# Fitting a minibinder to the helices of an ESAT-6-like protein

How can a small protein cover a long stretch of greasy side chains while accommodating the charged and polar groups along its edges? That is the problem posed by this largely helical site on an ESAT-6-like protein from Mycobacteriaceae. All structures and binding outcomes here are computed, and none has been measured.

Target sequence: MGKTRIDVAGVQGVAGEFDSIAGELQKAIEQLRGLSFGGASAGRWHTAKGDAVMSGLREVVTHLEDWYRTNAVIAEQLRATAQRYAETEAKSTEQVTRVYG

Starting binder, 89 residues: DDDDDDDEKEEKKEEKKFERIEEFEAFLEKFDAGQKITREAKKALKEGDLDDVAKLAKISKLLLKAILEILADLIKVFFDDDDDDDDKS

In silico complex, binder last:
């Protein structure tokens, strides 16, 4: 069993990677919503093809929102994990110092 | 009541429409793959496999980048801001 040394900064870095993913998803969601609500960006949306594309874009936004939530939850959980490990390490150090100090 | 020519004409119209929708549906299936990888990262996190979480985050970032590039291309096709002026300019 290899030593699983949890580097608090490393875990926070991975949480930052999930935050970055969530940020890119949020930007894509905002861009798509702007196209859907910005009105007629092109006159060709007056057709049945245009309606199908707009319906498909709504589905993409729903998928992006779900993906965003999952990444945000993971980032939050990673940060909570890093904080618990940092607190445990600090507590152990304080205990050693009190015993010898 | 059994007018095959009318059905074929409607089917051909729907085929052109479905051709672009099928590309969009295939794109949504790639989103499913990205979500599955992210869910695997969530499982790895629950198991404490932080190395796996980091690997899955990197894979997820690469997949997301590719998916968003495809999405941007699809948006260009459907919203077409590119007027093709090369033969005139």
């Amino acid at each position: 069993m290899g030593k699983t040394r949890i580097d608090v900064a490393g875990v926070q870095g991975v949480a930052g990677e999930f935050d970055s993913i969530a940020g890119e998803l949020q930007k894509a969601i905002e861009q798509l919503r702007g196209l859907s609500f910005g009105g007629a960006s092109a006159g060709r949306w007056h057709t049945a093809k245009g309606d199908a594309v707009m319906s498909g874009l709504r589905e993409v936004v729903t998928h992006l929102e779900d993906w965003y939530r999952t990444n945000a939850v993971i980032a939050e959980q990673l940060r909570a994990t890093a904080q618990r490990y940092a607190e445990t390490e600090a507590k152990s150090t304080e205990q050693v110092t009190r015993v010898y100090g | 009541d059994d007018d095959d020519d009318d059905d074929e004409k409607e089917e051909k119209k729907e085929e052109k429409k479905f051709e672009r929708i099928e590309e969009f549906e295939a794109f949504l299936e790639k989103f499913d793959a990205g979500q599955k990888i992210t869910r695997e990262a969530k499982k790895a996190l629950k198991e404490g496999d932080l190395d796996d979480v980091a690997k899955l985050a990197k894979i997820s970032k690469l997949l997301l980048k590719a998916i968003l590039e495809i999405l941007a291309d699809l948006i260009k096709v459907f919203f077409d801001d590119d007027d093709d002026d090369d033969d005139k300019s």

The binder lays two helices against the target. Each trial edits the baseline, meaning the best design so far, and edits always refer to binder residues.

## The aromatic face of helix 1 and its neighbours

Trial 1. What does Phe24Trp + Ala57Ser + Phe78Met do?

Result: Predicted affinity is about unchanged, so the starting design remains the baseline. On helix 1, binder Trp24 keeps target Val60 and trades target Gly56 for Leu57. On helix 2, binder Ser57 meets target Phe18 as alanine does, while binder Met78 keeps target Val53 but loses Trp45. The edits could each be harmless, or their effects could cancel.

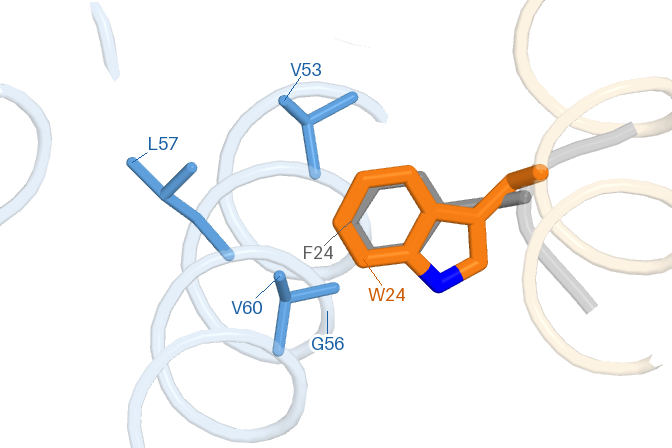
Phe24Trp, with the old side chain gray, the new one orange, and target Val53, Gly56, Leu57 and Val60 blue. Throughout, dashed lines are the polar contacts of just the one model drawn; the text counts only contacts that most of the models share.

Trial 2. How does Phe31Trp + Val53Phe + Asp80Trp fare?

Result: Predicted affinity falls sharply, and the edits are dropped. In the baseline, binder Phe31 rests on target Val60, Leu64 and Trp67, binder Val53 on target Phe18 and Leu78, and the binder's loop residue Asp80 grazes target Arg44. The variant cannot be placed reliably, so its contacts are unknown. Enlarging two already packed side chains may crowd the interface.

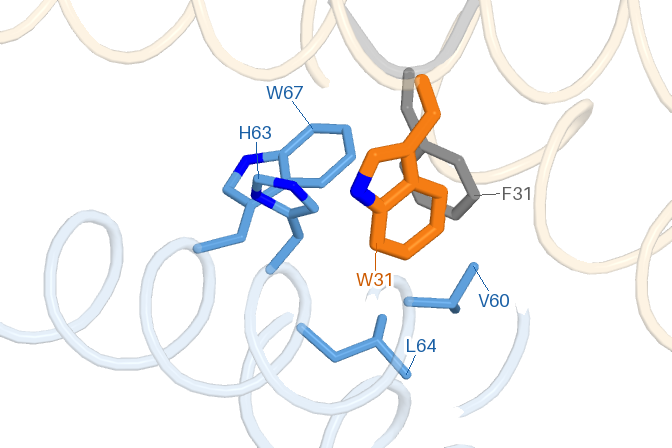
Phe31Trp with target Val60, His63, Leu64 and Trp67.

Trial 3. What follows from Gln35Tyr + Arg39Tyr + Leu64Tyr + Lys76Gln?

Result: Predicted affinity decreases, and the baseline stands. Binder Gln35 originally hydrogen-bonds to target Asp66 and the backbone of target His63, while binder Leu64 sits among target Ile21, Leu25 and Trp67. Binder Arg39 and Lys76 have no lasting contacts. Tyrosine may be too bulky at the two contacting positions, but there is no trustworthy model of the new complex to check.

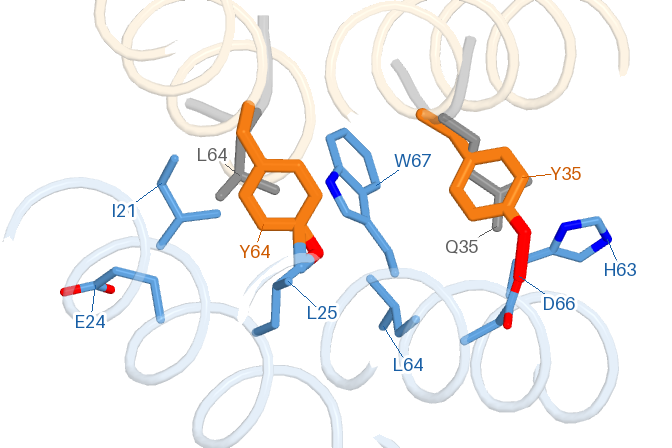
Leu64Tyr and Gln35Tyr with target Ile21, Leu25, His63, Asp66 and Trp67.

Trial 4. What happens with Leu28Asp alone?

Result: Predicted affinity rises, and the edit enters the baseline. Binder Leu28 on helix 1 lies against target Val60 and His63, whereas aspartate makes no persistent contact. Nearby, binder Phe27 gains target His63 and Leu64, and binder Phe31 loses that leucine. The gain belongs to this edit, though the contacts do not clearly explain it. Removing leucine may let the neighbouring rings settle differently.

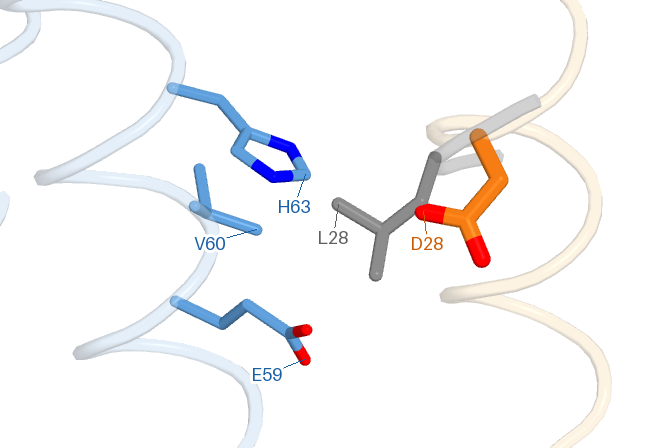
Leu28Asp with target Glu59, Val60 and His63.

## Packing along both helices

Trial 5. Where does Phe31Tyr + Leu50Glu + Ser60Asn + Leu71Ile lead?

Result: Predicted affinity falls, so nothing is kept. New hydrogen bonds join binder Tyr31 to target Asp66, binder Glu50 to target Tyr85, and binder Asn60 to target Trp67 and Asn71. Binder Ile71 adds target Leu64. However, binder Thr38 and Leu64 both lose target Trp67. Polar groups must shed water to pair up, and the new bonds may not repay that cost and the lost packing.

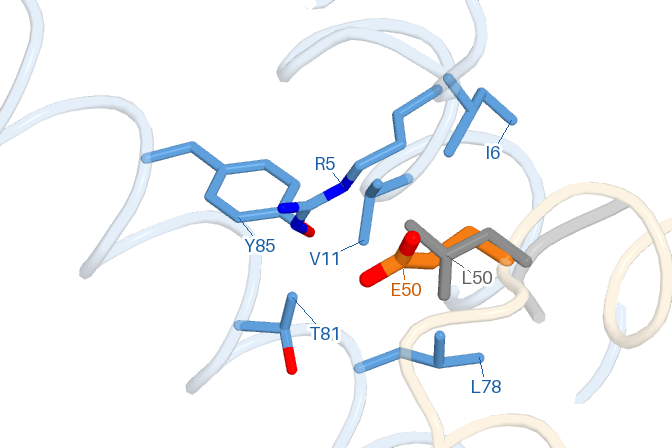
Leu50Glu with target Ile6, Val11, Leu78 and Tyr85.

Trial 6. What is the effect of Glu19Gln + Leu45Ala + Ala57Arg + Ile67Met?

Result: A large decrease in predicted affinity rules this set out. Binder Arg57 forms a salt bridge with target Glu17, but shortening binder Leu45 gives up target Ile74 and Gln77. Binder Met67 still meets target Trp67, and binder Gln19 has no steady partner. Binder Phe31, Val53 and Lys61 also lose packing, and these scattered losses plausibly outweigh the charge pair.

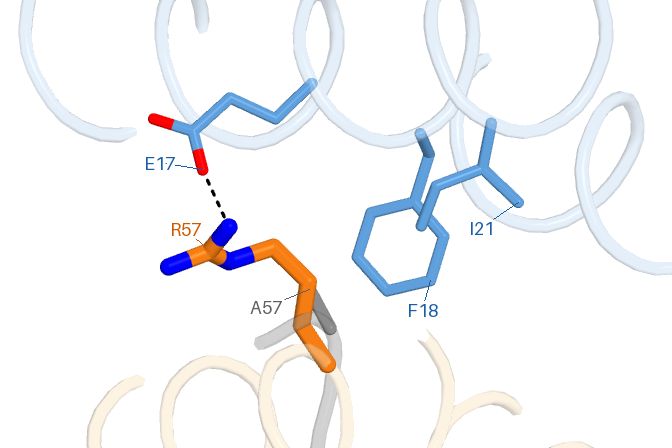
Ala57Arg with target Glu17, Phe18 and Ile21.

Trial 7. How does the design respond to Phe24Tyr + Ala44Ser + Ile75Val?

Result: Its predicted affinity decreases, leaving the baseline in place. Binder Tyr24 keeps target Gly56 and Val60 but loses Leu57. On helix 2, binder Val75 retains target Leu35 without reaching Gln31 or Leu32. Binder position 44 stays out of contact. Either a hydroxyl on a nonpolar patch or the shorter reach of valine could be responsible.

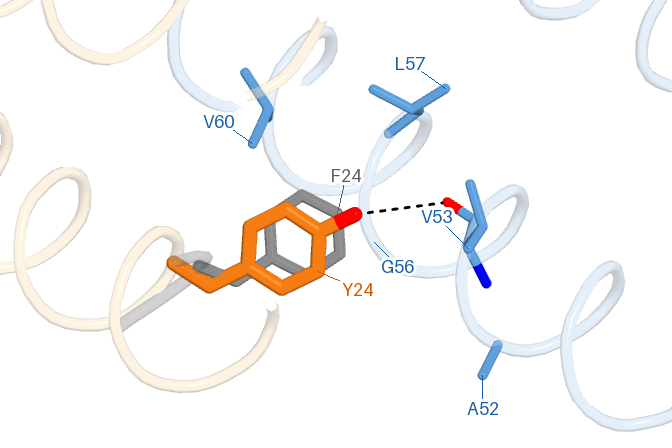
Phe24Tyr with target Gly56, Leu57 and Val60.

Trial 8. What comes of Ala41Trp + Ala54Met + Leu68Met?

Result: Predicted affinity falls steeply, and the edits are discarded. Binder Trp41 extends beyond target Phe18 to Ile74 and Leu78. Binder Met54 settles on target Gly10 and Val14, and binder Met68 on target Ala28, replacing glancing contacts. Yet binder Thr38 loses its hydrogen bond and packing with target Trp67. The added bulk may shift how the helices sit.

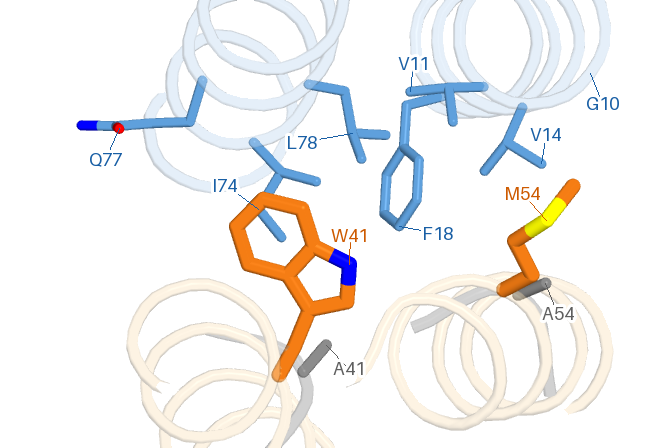
Ala41Trp and Ala54Met with target Gly10, Val14, Phe18, Ile74 and Leu78.

Trial 9. What does Phe24Trp do by itself?

Result: Predicted affinity decreases, so phenylalanine stays. Both rings touch target Gly56, Leu57 and Val60, although binder Ile75 now loses target Gln31. Glycine leaves a shallow hollow on a helix, which phenylalanine may fit more comfortably. The neutral outcome of trial 1 involves companion edits and an earlier baseline, either of which could mask this cost.

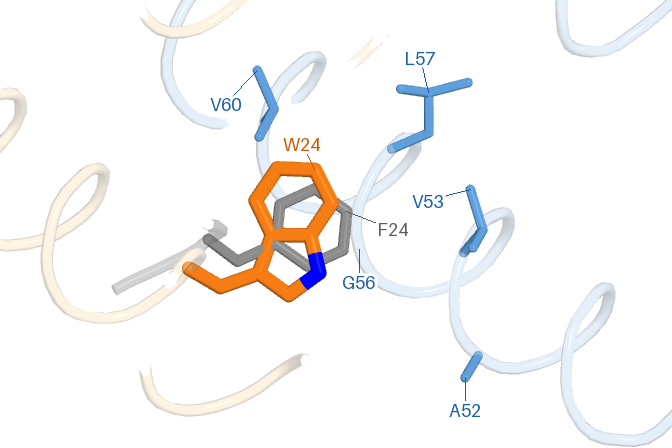
Phe24Trp with target Ala52, Val53, Gly56, Leu57 and Val60.

## The binder's tails and the patch around target Phe18

Trial 10. What happens with Asp81Val?

Result: Predicted affinity holds about level, and the edit is not adopted. In the tail after helix 2, binder Asp81 has no regular partner, whereas valine reaches target Trp45. Binder Phe78 gains target Leu35 and Met54, but binder Leu64 loses target Trp67 and binder Phe79 loses target Leu57. Packing seems to be redistributed without net benefit.

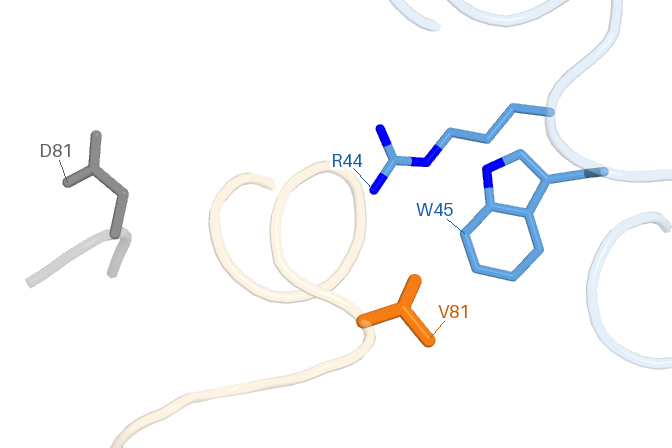
Asp81Val with target Arg44 and Trp45, the old binder superimposed on the new pose.

Trial 11. How does Ala41Ile + Ala54Arg + Ala57Leu + Asp82Gly fare?

Result: Predicted affinity increases, and all four edits carry forward. Binder Ile41 and Leu57 present larger aliphatic groups to target Phe18, with the leucine also reaching target Glu17. Binder Arg54 firms up a marginal contact with target Val14, while tail position 82 remains unengaged. Binder Thr38 loses target Trp67, so that hydrogen bond appears dispensable. Fuller coverage around target Phe18 is a plausible cause, though no edit is isolated.

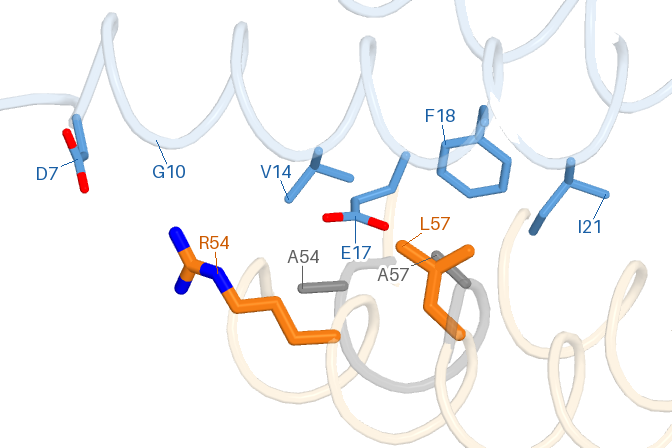
Ala57Leu and Ala54Arg with target Val14, Glu17, Phe18 and Ile21.

Trial 12. What follows from Thr38Tyr + Leu57Arg + Ile67Leu + Phe78Ile?

Result: Predicted affinity falls, and the baseline is retained. Binder Tyr38 spreads beyond target Thr70 to Trp67 and Ile74 and hydrogen-bonds to target Asn71. Binder Leu67 keeps target Trp67, and binder Ile78 adds target Leu57. Binder Arg57 forms a salt bridge with target Glu17, but binder Lys61 loses its own bridge to that residue and its packing on target Ile21. Arginine may simply displace an existing partner.

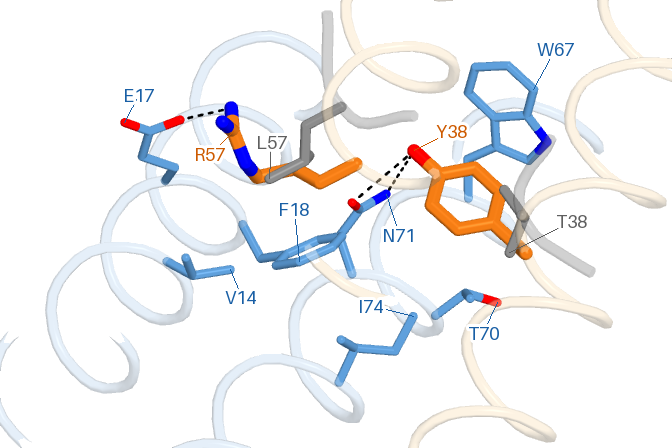
Thr38Tyr and Leu57Arg with target Glu17, Phe18, Trp67, Thr70, Asn71 and Ile74.

Trial 13. What is the effect of the binder edit Phe18Asp?

Result: Predicted affinity decreases greatly, so the edit is rejected. Neither residue, in the loop before helix 1, holds a contact with the target, and the only change is that binder Phe78 gains target Leu57. The contacts do not explain this result. Another negative charge among nearby glutamates might disturb the binder's own structure.

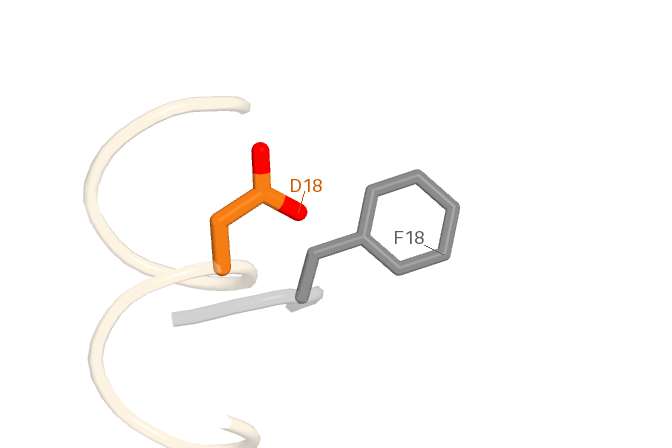
Phe18Asp on the binder, with no target residue near enough to draw.

## Helix 1, from target Val60 to Leu78

Trial 14. Where does Phe31Leu + Gly34Ala + Leu45Ile lead?

Result: It brings a fall in predicted affinity and is set aside. Binder Leu31 keeps target His63 and Trp67, binder Ala34 closes onto that tryptophan, and binder Ile45 keeps target Leu78 but loses Ile74. Elsewhere, binder Arg20 gains a salt bridge with target Glu59, and binder Gln35 loses its bond to target Asp66. Leucine may match the target's rings less well than flat phenylalanine does.

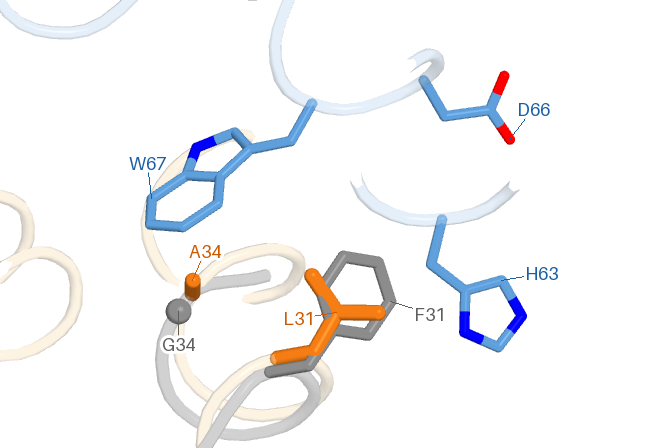
Phe31Leu and Gly34Ala with target His63, Asp66 and Trp67.

Trial 15. What comes of Phe27Ala + Gly34Ala + Ile41Glu?

Result: Predicted affinity rises, making this the new baseline. Binder Ala27 gives up target Val60, His63 and Leu64, and binder Phe31 takes over the valine and leucine. Binder Ala34 rests on target Trp67, which glycine only brushes, and binder Glu41 keeps target Phe18. Binder Gln35 again loses its bond to target Asp66. Removing one ring may let the other seat better, and alanine generally stabilises a helix relative to glycine, but the contributions cannot be separated.

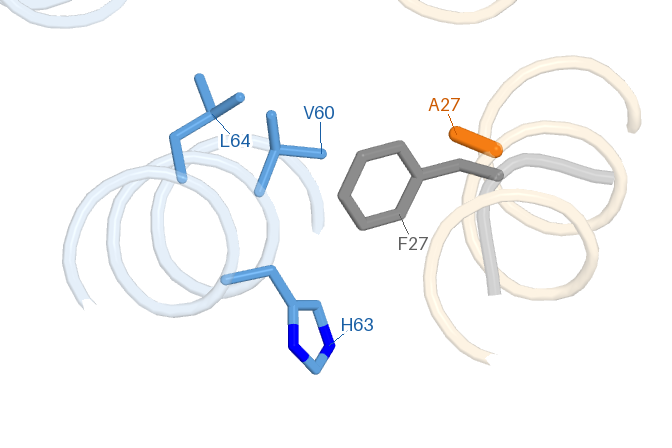
Phe27Ala with target Val60, His63 and Leu64.

Trial 16. How does the design respond to Lys16Ile + Leu45Gln + Leu57Pro + Asp81Glu?

Result: Predicted affinity decreases, and none of these is kept. Binder Gln45 trades target Phe18 for Gln77, and binder Glu81 lacks the salt bridge that aspartate makes with target Arg44 in this baseline. Binder position 16 stays unengaged. Binder Pro57 still touches target Glu17 and Phe18, but proline cannot donate a backbone hydrogen bond and may distort helix 2.

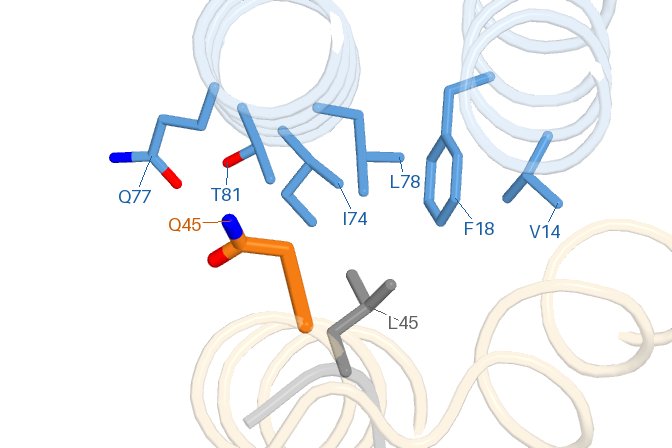
Leu45Gln with target Phe18, Ile74, Gln77 and Leu78.

Trial 17. What does Asp6Lys + Phe24Asp + Leu63Phe do?

Result: Predicted affinity falls, and the baseline holds. Binder Phe24 covers target Val53, Gly56, Leu57 and Val60, all of which aspartate abandons. Binder position 6 remains out of contact, and binder position 63 only skims target Trp67 either way. Binder Phe79 also loses target Ser41 and Leu57. The likeliest cause is exchanging a ring for a short, charged group at a nonpolar patch.

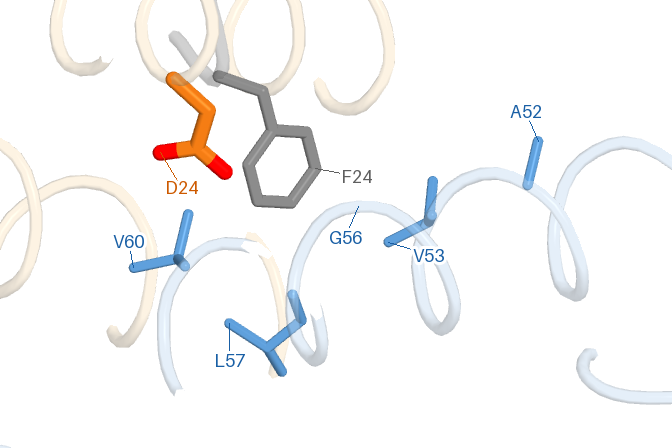
Phe24Asp with target Val53, Gly56, Leu57 and Val60.

Trial 18. What happens with Leu45Ile alone?

Result: Predicted affinity is essentially the same, and leucine is retained. Both isomers contact target Phe18 and Leu78, although binder Leu71 loses target Val60 and binder Phe79 loses target Ser41. Since Gly34Ala is also part of an improved design, Phe31Leu becomes the main suspect in trial 14, allowing for the different baseline.

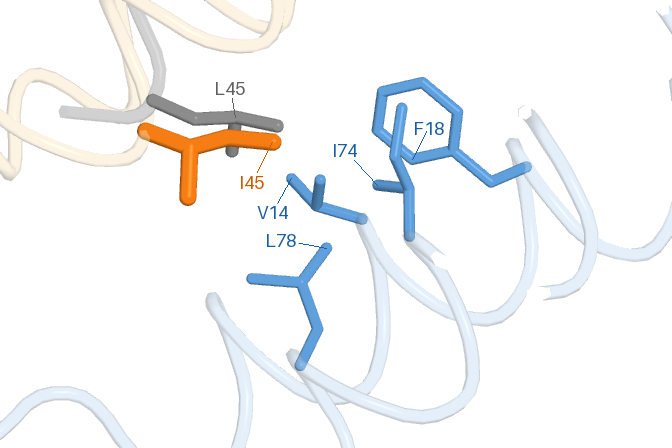
Leu45Ile with target Val14, Phe18, Ile74 and Leu78.

Trial 19. How does Asp6Tyr + Phe18Met + Phe31Ser fare?

Result: Predicted affinity decreases, so the edits are dropped. Binder Phe31 spans target Val60, His63, Leu64 and Trp67, whereas serine scarcely reaches the histidine and leucine. Binder Phe24 also loses target Val60. The missing ring at binder position 31 is a reasonable explanation. Binder positions 6 and 18 make no lasting contact, but trial 13 warns that the latter could still contribute.

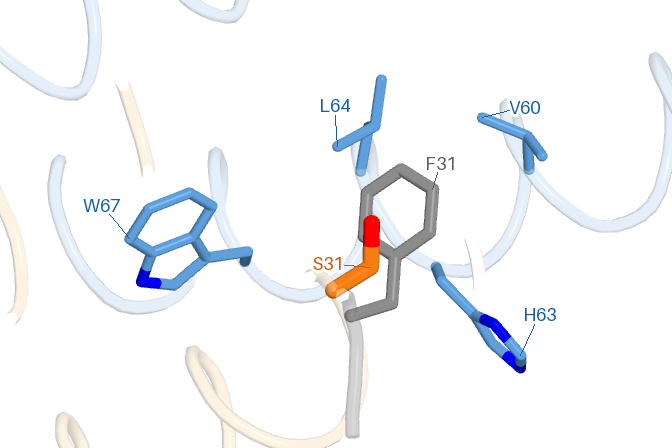
Phe31Ser with target Val60, His63, Leu64 and Trp67.

## The whole interface

The best design is that of trial 15, with predicted affinity far above the start and a confidently modelled interface. Relative to the start, it carries Phe27Ala + Leu28Asp + Gly34Ala + Ala41Glu + Ala54Arg + Ala57Leu + Asp82Gly.

Final binder: DDDDDDDEKEEKKEEKKFERIEEFEAADEKFDAAQKITREEKKALKEGDLDDVRKLLKISKLLLKAILEILADLIKVFFDDGDDDDDKS

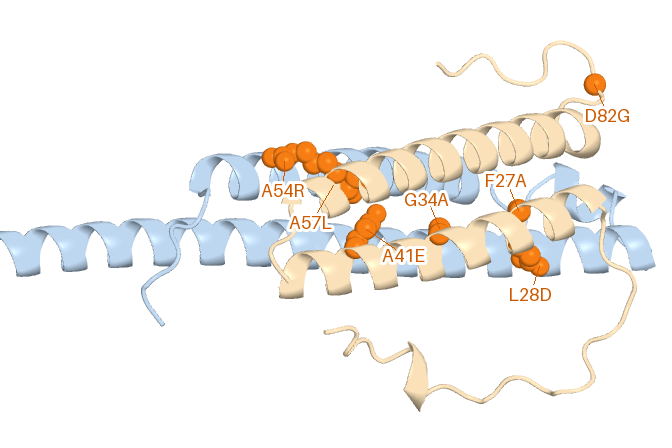
The final complex, with the target pale blue, the binder pale orange, and side chains that differ from the start as orange spheres.

On helix 1, the predictions favor phenylalanine at binder position 24, over target Gly56 and Val60, and at binder position 31, against target His63, Leu64 and Trp67. They prefer aspartate to leucine at binder position 28, the only gain traced to a single edit. Alanines at binder positions 27 and 34 are favored as part of a group. Facing target Phe18, binder position 45 accepts leucine or isoleucine, and binder position 41 appears to accept isoleucine or glutamate.

On helix 2, the favored design has a nonpolar stripe. Binder Val53 and Leu57 cover target Phe18, binder Leu64 and Ile67 meet target Trp67, and binder Ile75, Phe78 and Phe79 cover the region around target Leu35 and Trp45. Alongside, binder Arg54 lies on target Val14, and binder Lys61 pairs with target Glu17.

The predictions disfavor tryptophan at binder position 24 and aspartate at binder position 18, even though the latter site lacks direct contacts. With less certainty, because the edits come in groups, they also argue against polar replacements for binder Phe24, replacing binder Phe31, large rings at binder positions 41, 53 and 64, and arginine or proline at binder position 57. Overall, they favor preserving well-fitted nonpolar packing over adding hydrogen bonds or salt bridges at its expense.